# Shaping a helical minibinder against a Flavobacteriales Por secretion domain protein

A surface of strands and loops poses a mixed chemical problem for a helical binder. Aromatic and aliphatic side chains offer places to pack, but they lie among acids, asparagines and backbone groups that need either water or a polar partner. The target here, a Por secretion system C-terminal sorting domain-containing protein from Flavobacteriales, presents such a surface to a 78-residue minibinder.

Target sequence: MSTLLKAVFFAGALLFSANVMSKDRDFSLSIGNVQAKTLNFELSNARSVSVFVYNNAHDELFFENFADGDHVTKTYDFQNFTPGTYYLVAESEVKIEKYKIKINADNVMEVEKTPVSAVHKPEYIISGHMAILRMTDVKGPVSISVYDLSNTTYYNSNRKYADGKVDITFDLDPKTADQYIIRVEENGNVFNKMISLR

Starting binder: MKEKELTEEEEEELVNELKELLKKDPELKKAYKEARFRSGRDREDQILAVFSDVFRKKGFNKKVLKELVEVVKEIEKE

Here is the predicted structure of the unmutated complex.
Amino acid sequence: MSTLLKAVFFAGALLFSANVMSKDRDFSLSIGNVQAKTLNFELSNARSVSVFVYNNAHDELFFENFADGDHVTKTYDFQNFTPGTYYLVAESEVKIEKYKIKINADNVMEVEKTPVSAVHKPEYIISGHMAILRMTDVKGPVSISVYDLSNTTYYNSNRKYADGKVDITFDLDPKTADQYIIRVEENGNVFNKMISLR
Amino acid sequence: MKEKELTEEEEEELVNELKELLKKDPELKKAYKEARFRSGRDREDQILAVFSDVFRKKGFNKKVLKELVEVVKEIEKE
């Protein structure tokens, strides 16, 4: 009896530890009721989360930062918006989730409850002049370049990562440049990080 | 590695040139819009990267880059 309890507890602890390492400290967004062109949604762990809405022409319609909140309920009013496609985007330091909003010709609004796009962002760990680039759940080719403001490229690659992970350490020589940019492109998503080595 | 100190007039001229490039260059404007919306929290880094090709051509220093970041914020306020 005690041996089975130990085995179950150990397996549960391993799964819990794996879940805690990267995702449990970030936001969760839940689409609520959509009624009369009014969108309700909830954010959990809404610490340092940006939410914005844009139309198909990339015009910004709403923008809000959530600096500190364990649980936030929000309501956005689309009454003055014409029929068409809109997007609600929630972004933190670790991920971007994009939800599709459609207002049809009858002025009925529908919002898909699962994101049409969910992207993990690159993690950057800076220690002195060392920069560690980490990515997970990479599905396609990743283009990575490191360059400075003096038109010099120090690294350039475009490759697939069979295990879906990127783990690269850059030794950024402060005698060569004061600032470096690490550019990552994956599946049409571009991420840039400027590193100052003062 | 050579930072070049610019006068206030020179800084304003560069900022105005970059504003005009945004208005005239559809690809740069598209890249700026996409960086602003895709990046969220990293917006300033993404916006600076959009302009980095311009700065590579002009031999830019970091003090002017910092001031441009503040001007870009003002453009976004409109």
């Amino acid at each position: 009896m005690s041996t089975l309890l130990k085995a179950v507890f150990f397996a549960g602890a391993l799964l819990f530890s794996a879940n805690v390492m990267s995702k449990d400290r970030d936001f969760s967004l839940s689409i609520g009721n959509v009624q009369a062109k009014t969108l309700n949604f909830e954010l959990s762990n809404a610490r340092s989360v940006s939410v914005f809405v844009y139309n198909n022409a990339h015009d910004e319609l709403f923008f809000e930062n959530f600096a500190d909140g364990d649980h936030v309920t929000k309501t956005y009013d689309f009454q003055n918006f014409t029929p068409g496609t809109y997007y609600l985007v929630a972004e933190s330091e670790v991920k971007i989730e994009k939800y599709k909003i459609k207002i049809n010709a009858d002025n009925v609004m529908e919002v898909e409850k699962t994101p049409v796009s969910a992207v993990h962002k690159p993690e950057y760990i800076i220690s002195g002049h060392m920069a560690i680039l980490r990515m997970t759940d990479v599905k396609g080719p990743v283009s990575i370049s490191v360059y400075d403001l003096s038109n010099t490229t120090y690294y350039n690659s475009n490759r697939k990562y069979a295990d879906g992970k990127v783990d690269i350490t850059f030794d950024l020589d402060p005698k060569t440049a004061d600032q470096y940019i690490i550019r990552v492109e994956e599946n049409g998503n571009v991420f840039n990080k400027m590193i100052s080595l003062r | 590695m050579k930072e070049k100190e610019l006068t206030e007039e020179e800084e304003e001229e560069l900022v105005n040139e970059l504003k005009e490039l945004l208005k005239k260059d559809p690809e740069l404007k598209k890249a700026y819009k996409e960086a602003r919306f895709r990046s969220g929290r990293d917006r300033e880094d993404q916006i600076l990267a959009v302009f980095s090709d311009v700065f590579r051509k002009k031999g830019f220093n970091k003090k002017v880059l910092k001031e441009l970041v503040e001007v870009v914020k003002e453009i976004e306020k409109e």

All structures are computer models, and every effect on binding is predicted from them rather than measured. Each design is built on the best one so far, called the template.

## Helix 3 and the target's strands

In helix 3 of the binder, D to N at position 45 with Q to G at position 46 greatly strengthens predicted binding. Binder D45 only grazes the target, while Q46 packs against target F191 and N192 and hydrogen-bonds to N192. Afterwards G46 has no steady contact and N45 takes over, touching target F191 and bonding to the N192 side chain and the V190 and N192 backbone. An amide can both donate and accept hydrogen bonds, which plausibly suits this strand. The pose also shifts, pairing binder R38 with target E185 and the V190 backbone, though near the like charge of R183. The substitutions share the credit, and both enter the template.

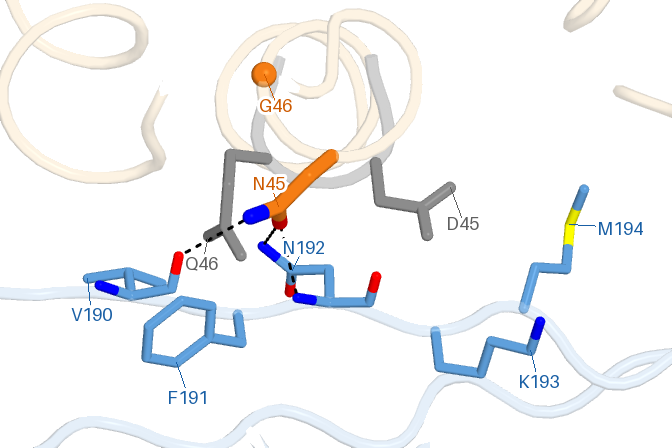
D to N at position 45 and Q to G at position 46 beside target V190 through M194, with old side chains gray, new ones orange and target residues blue. Each close-up shows one of several predicted models, with close polar atoms joined by dashes; some don't hold up in repeat predictions, and the text doesn't count them.

The design with R to V at position 36 and S to L at position 52 may well bind far less tightly than the template, by prediction. Binder R36, in helix 2, only brushes target Y54 and E60, and S52, in helix 3, brushes target Y147. The variant cannot be placed reliably, and such light contacts do not explain why.

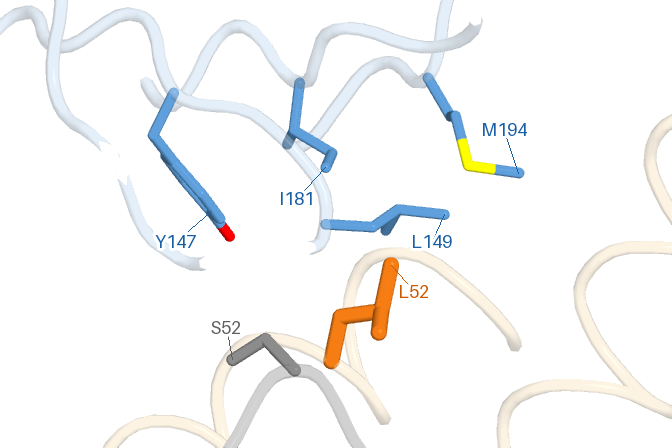
S to L at position 52 near target Y147, L149, I181 and M194.

## Helix 2 and the N-terminal loop

Should F to V at position 37 and R to H at position 38 be made, recognition is predicted to deteriorate sharply. In the template's helix 2, F37 lies against target Y54, H58, Y87 and K98, while R38 forms a salt bridge with target E185. No dependable pose remains. Valine lacks the ring, and histidine is shorter than arginine and mostly uncharged, so either loss could matter.

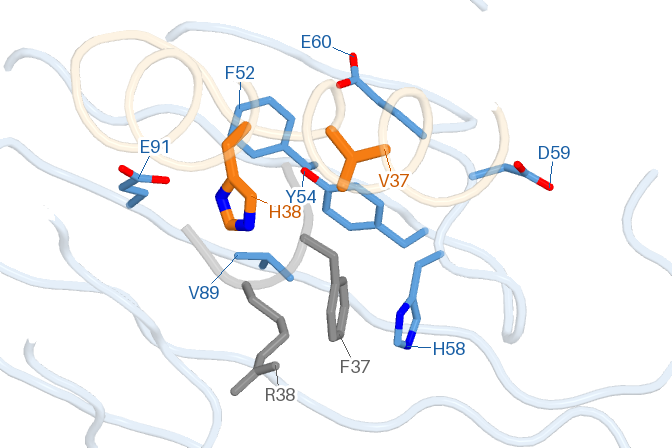
F to V at position 37 and R to H at position 38, laid onto the earlier pose, near target F52, Y54, H58 and E60.

In the binder's N-terminal loop, E to K at position 3 strengthens predicted binding. Neither side chain holds a steady target contact, but the pose shifts and binder R38 comes to rest on target G188. The charge reversal may act at a distance, although the contacts do not establish this. K3 joins the template.

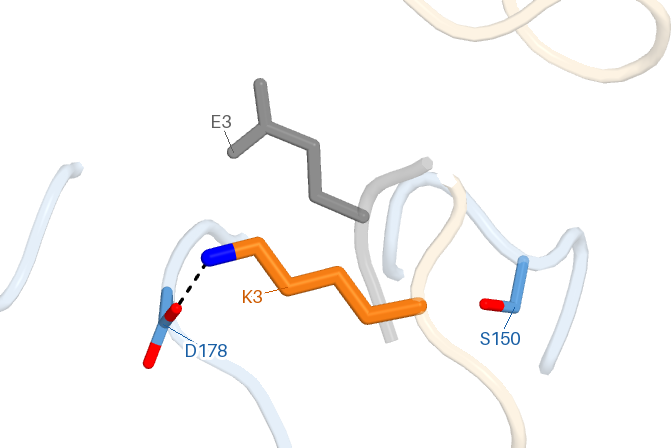
E to K at position 3, with the old binder laid onto the new pose, near target S150 and D178.

## Around target V190 and N151

Taken alone, S to A at position 39 may well leave modelled binding about as tight as the template's. This helix 2 position skims target V190 before and after, despite a shift in pose, so the hydroxyl seems to contribute little. The template keeps serine.

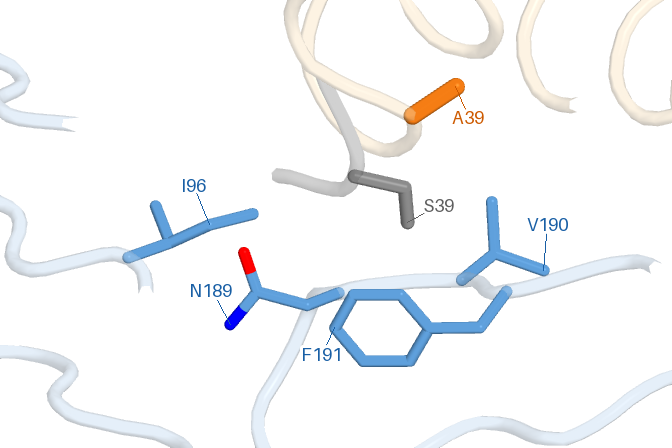
S to A at position 39 beside target I96, N189, V190 and F191.

With R to A at position 56, recognition is expected to deteriorate. Binder R56 reaches from helix 3 to target Y147 and N151, hydrogen-bonding to the latter. Alanine instead touches target L149 and S150, and the shifted pose parts binder R38 from target G188 and breaks the bond from binder N45 to the target V190 backbone. The long polar side chain may help hold the binder in register, and it stays.

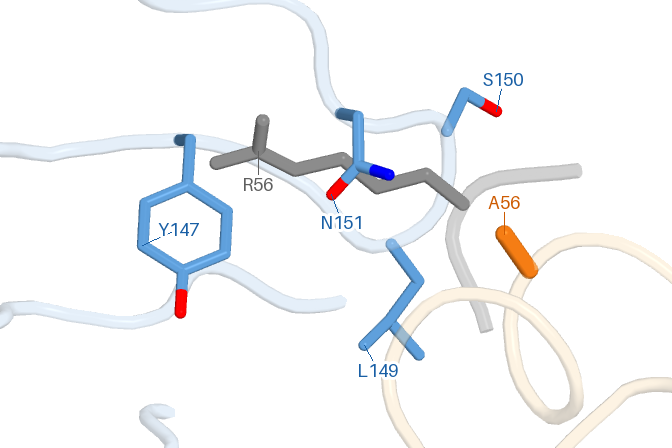
R to A at position 56 near target Y147, L149, S150 and N151.

Across helices 2 and 3, S to A at position 39 with A to Q at position 49 strengthens predicted binding. Binder A39 now packs against target F191, and position 49 trades a glancing contact with target N192 for packing against V190. In the shifted pose, binder R38 gains a hydrogen bond to target N189, while binder R41 and R56 leave target F52 and Y147, respectively. Since alanine at 39 made little difference alone, the gain probably comes from glutamine's longer reach or from the combination. Both are carried forward.

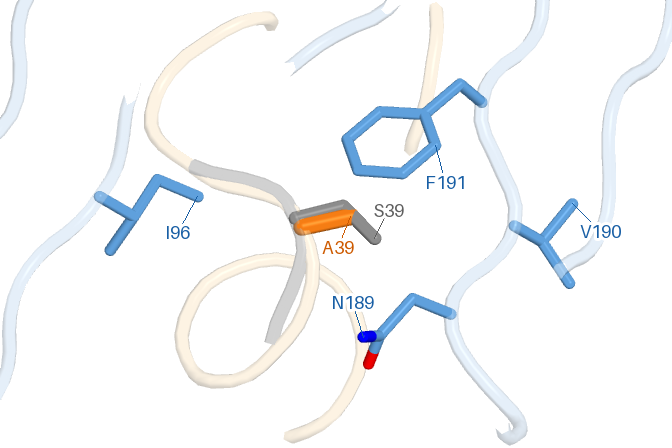
S to A at position 39 with target I96, N189, V190 and F191.

The design with R to Y at position 38 and G to D at position 40 may well bind far less tightly, according to the prediction. Binder R38 hydrogen-bonds to target N189 and the backbone of N187 and G188, a network that tyrosine is unlikely to reproduce. Binder G40, in the loop after helix 2, lies by target E91 and I96, where aspartate could meet repulsion and crowding. With no reliable pose, these causes remain conjecture.

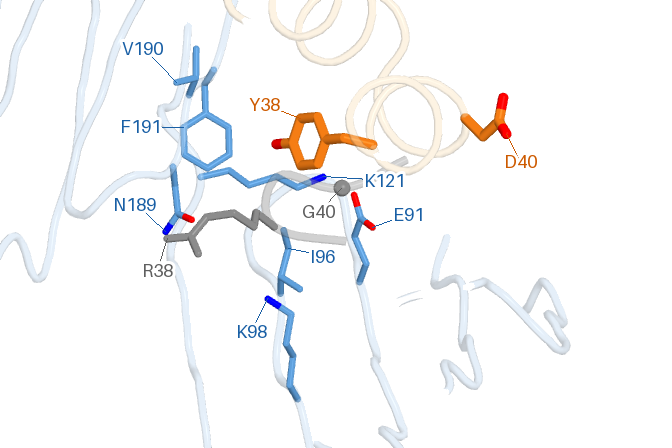
R to Y at position 38 and G to D at position 40, laid onto the earlier pose, near target E91, I96, N189 and F191.

Should K to L at position 33 and N to M at position 45 be made, predicted recognition deteriorates. In helix 2, leucine gives up the salt bridge to target D59 and finds no steady partner. In helix 3, methionine packs against target I181 and N192 without asparagine's hydrogen bonds, and the binder adopts a different pose. Nonpolar packing apparently does not repay the combined polar losses.

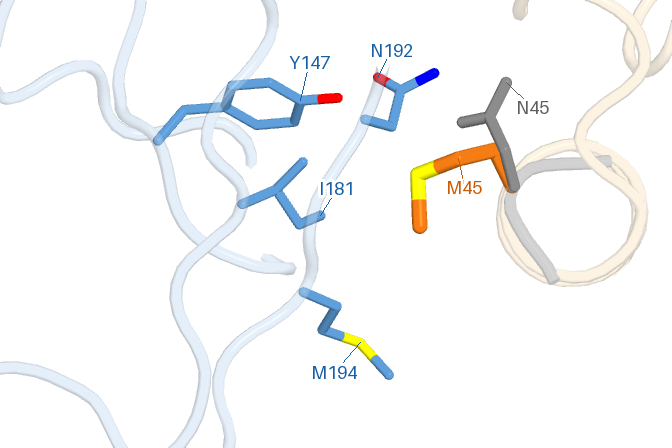
N to M at position 45, with the old binder laid onto the new pose, near target Y147, I181, N192 and M194.

In the N-terminal loop and helix 2, K to Y at position 3 with A to Y at position 39 greatly weakens predicted binding. Binder K3 touches target S150 in the current template, whereas Y3 meets target A177. Position 39 moves from target F191 to N189 and V190, and binder R38 loses its bond to the target N187 backbone. The ring at 39 may be too large, though the pair cannot show this. New contacts from binder F60 and K62 do not compensate.

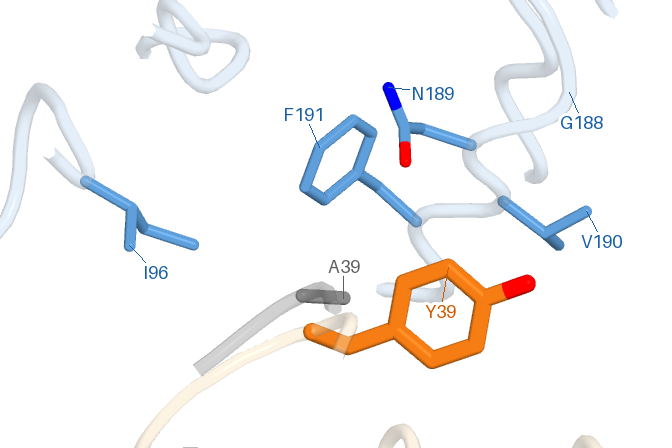
A to Y at position 39 beside target I96 and G188 through F191.

## Helix 2 and its neighbours across the aromatic and acidic surface

The variant with F to G at position 37 and R to E at position 38 may well have far lower predicted affinity than the template. It has no trustworthy pose. Glycine removes the ring lying against target Y54 and Y87 and may loosen the helix. Glutamate cannot donate the hydrogen bonds that arginine offers the target's N187 and G188 backbone. Either substitution could be responsible.

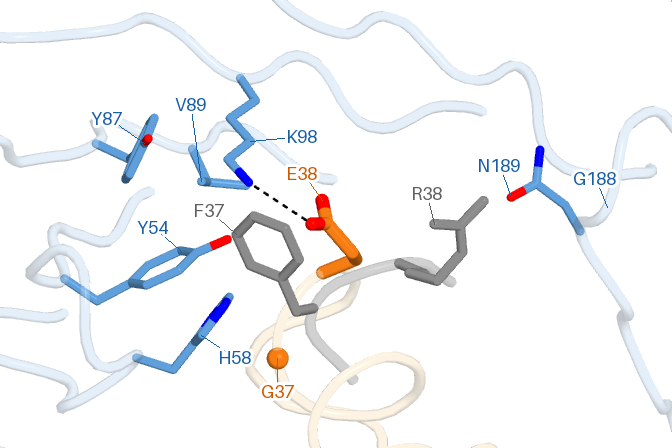
F to G at position 37 and R to E at position 38 near target Y54, H58, Y87, K98, G188 and N189.

If K to R at position 2 and R to Y at position 36 are made, recognition is expected to worsen. Position 2, in the N-terminal loop, has no steady contact either way. Binder R36 forms a salt bridge with target E60 in this template, but tyrosine only grazes that acid. As the pose shifts, binder F37 slides from target Y87 toward F52 and E60, and binder E34 loses its hydrogen bond to target H58. The lost charge pair is the likelier cause, though it is not isolated.

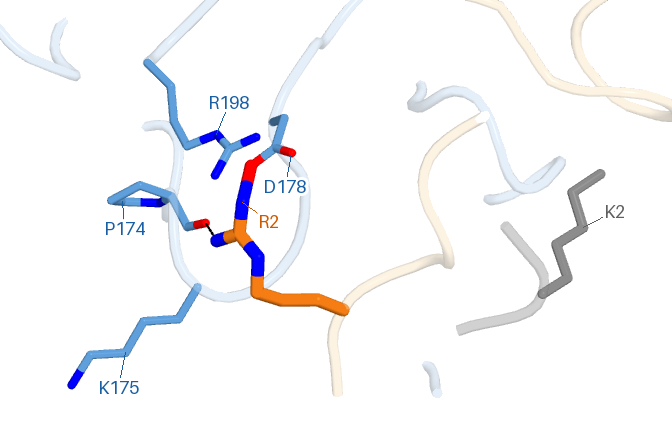
K to R at position 2, with the old binder laid onto the new pose, near target P174, K175, D178 and R198.

In the connecting loop and helix 3, G to A at position 40 with R to F at position 56 greatly weakens predicted binding. The binder cannot be placed with confidence. Even a methyl group may strain the loop beside target E91 and I96, and phenylalanine removes a flexible polar partner from target N151. The two effects cannot be separated.

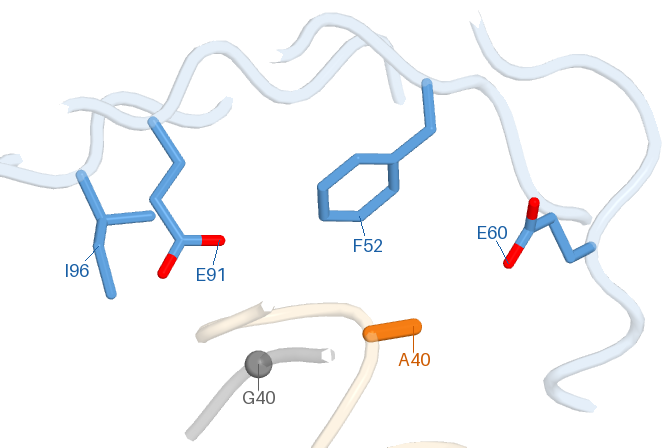
G to A at position 40 near target F52, E60, E91 and I96.

Taken alone, A to F at position 39 may well make modelled binding far weaker than the template's. Like tyrosine, phenylalanine leaves target F191 for N189 and V190. The pose shifts and binder R38 loses its hydrogen bond to target N189, while binder R41 and F60 gain packing elsewhere. Serine and alanine are both tolerated here, so bulk is the probable fault.

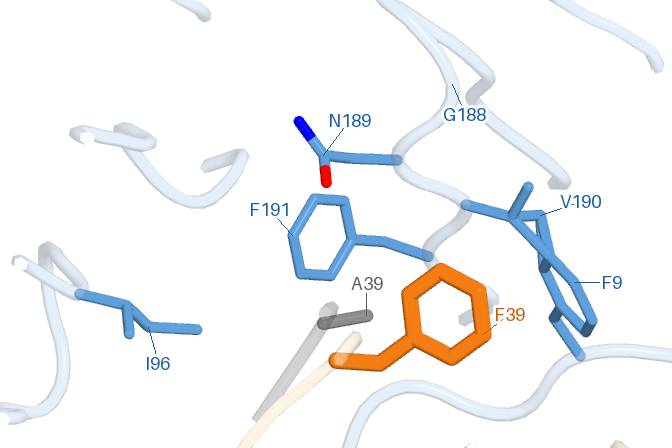
A to F at position 39 near target I96 and G188 through F191.

Should K to L at position 33 and R to F at position 38 be made, recognition is predicted to decline. Binder L33 loses the salt bridge to target D59, and F38 lies along target N189, V190 and F191 without arginine's hydrogen bonds. The salt bridge from binder R36 to target E60 also goes. Added packing again seems a poor exchange for polar pairing.

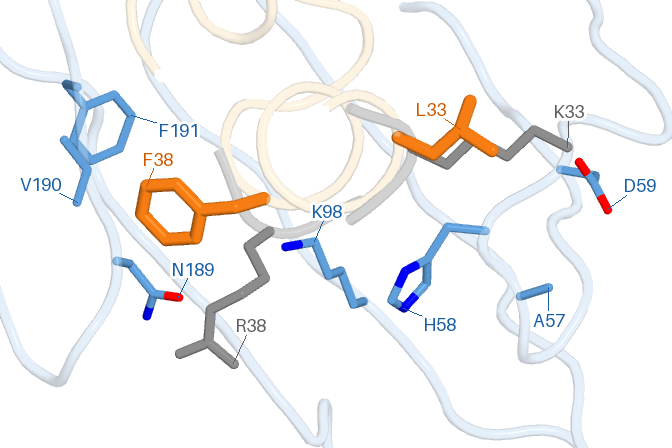
K to L at position 33 and R to F at position 38 near target H58, D59, N189, V190 and F191.

In the N-terminal loop and helix 2, K to Q at position 3 with F to R at position 37 greatly weakens predicted binding. Position 3 lets go of target S150. Binder R37 still touches target Y54 and hydrogen-bonds to H58, but loses Y87 and K98, and binder R38 loses bonds to target N187 and N189 as the pose shifts. A cation plausibly suits the patch beside target K98 less than a neutral ring does, though position 3 may contribute.

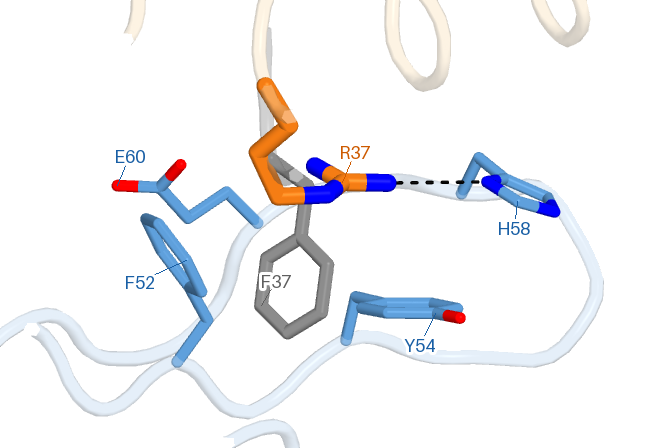
F to R at position 37, with the old binder laid onto the new pose, near target F52, Y54, H58 and E60.

## The whole interface

The best design carries E to K at position 3, S to A at 39, D to N at 45, Q to G at 46 and A to Q at 49. It is predicted to bind far better than the starting binder, and its interface is modelled with confidence.

Final binder: MKKKELTEEEEEELVNELKELLKKDPELKKAYKEARFRAGRDRENGILQVFSDVFRKKGFNKKVLKELVEVVKEIEKE

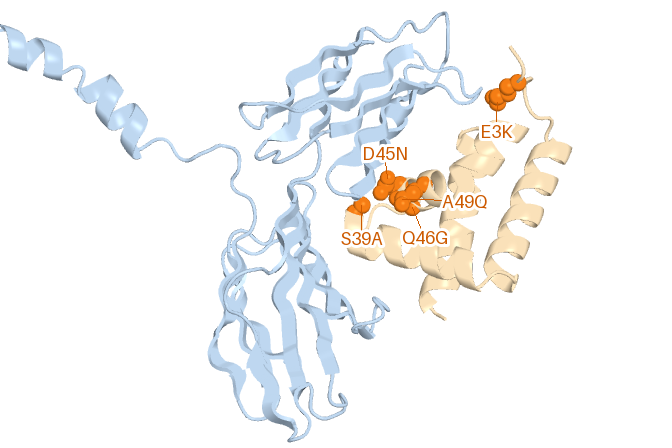
The final complex, with the target pale blue, the binder pale orange and side chains that differ from the start as orange spheres.

The predictions favor a binder whose helix 2 sets a phenylalanine at 37 against target Y54, H58, Y87 and K98, a long hydrogen-bond donor at 38 against target N187 through N189, and a small residue at 39 beside target F191. Cations at binder positions 33 and 36 complement target D59 and E60. In helix 3, they favor asparagine at 45 for the target's strand backbone, accompanied by glycine at 46, glutamine at 49 against target V190, and arginine at 56 by target N151. Lysine is preferred to glutamate at binder position 3, for unclear reasons.

Single substitutions argue against a bulky ring at 39 and against trimming 56 to alanine. Paired substitutions, with less certain attribution, argue against replacing binder F37, R38 or G40, and against trading the salt bridges and strand hydrogen bonds for nonpolar bulk.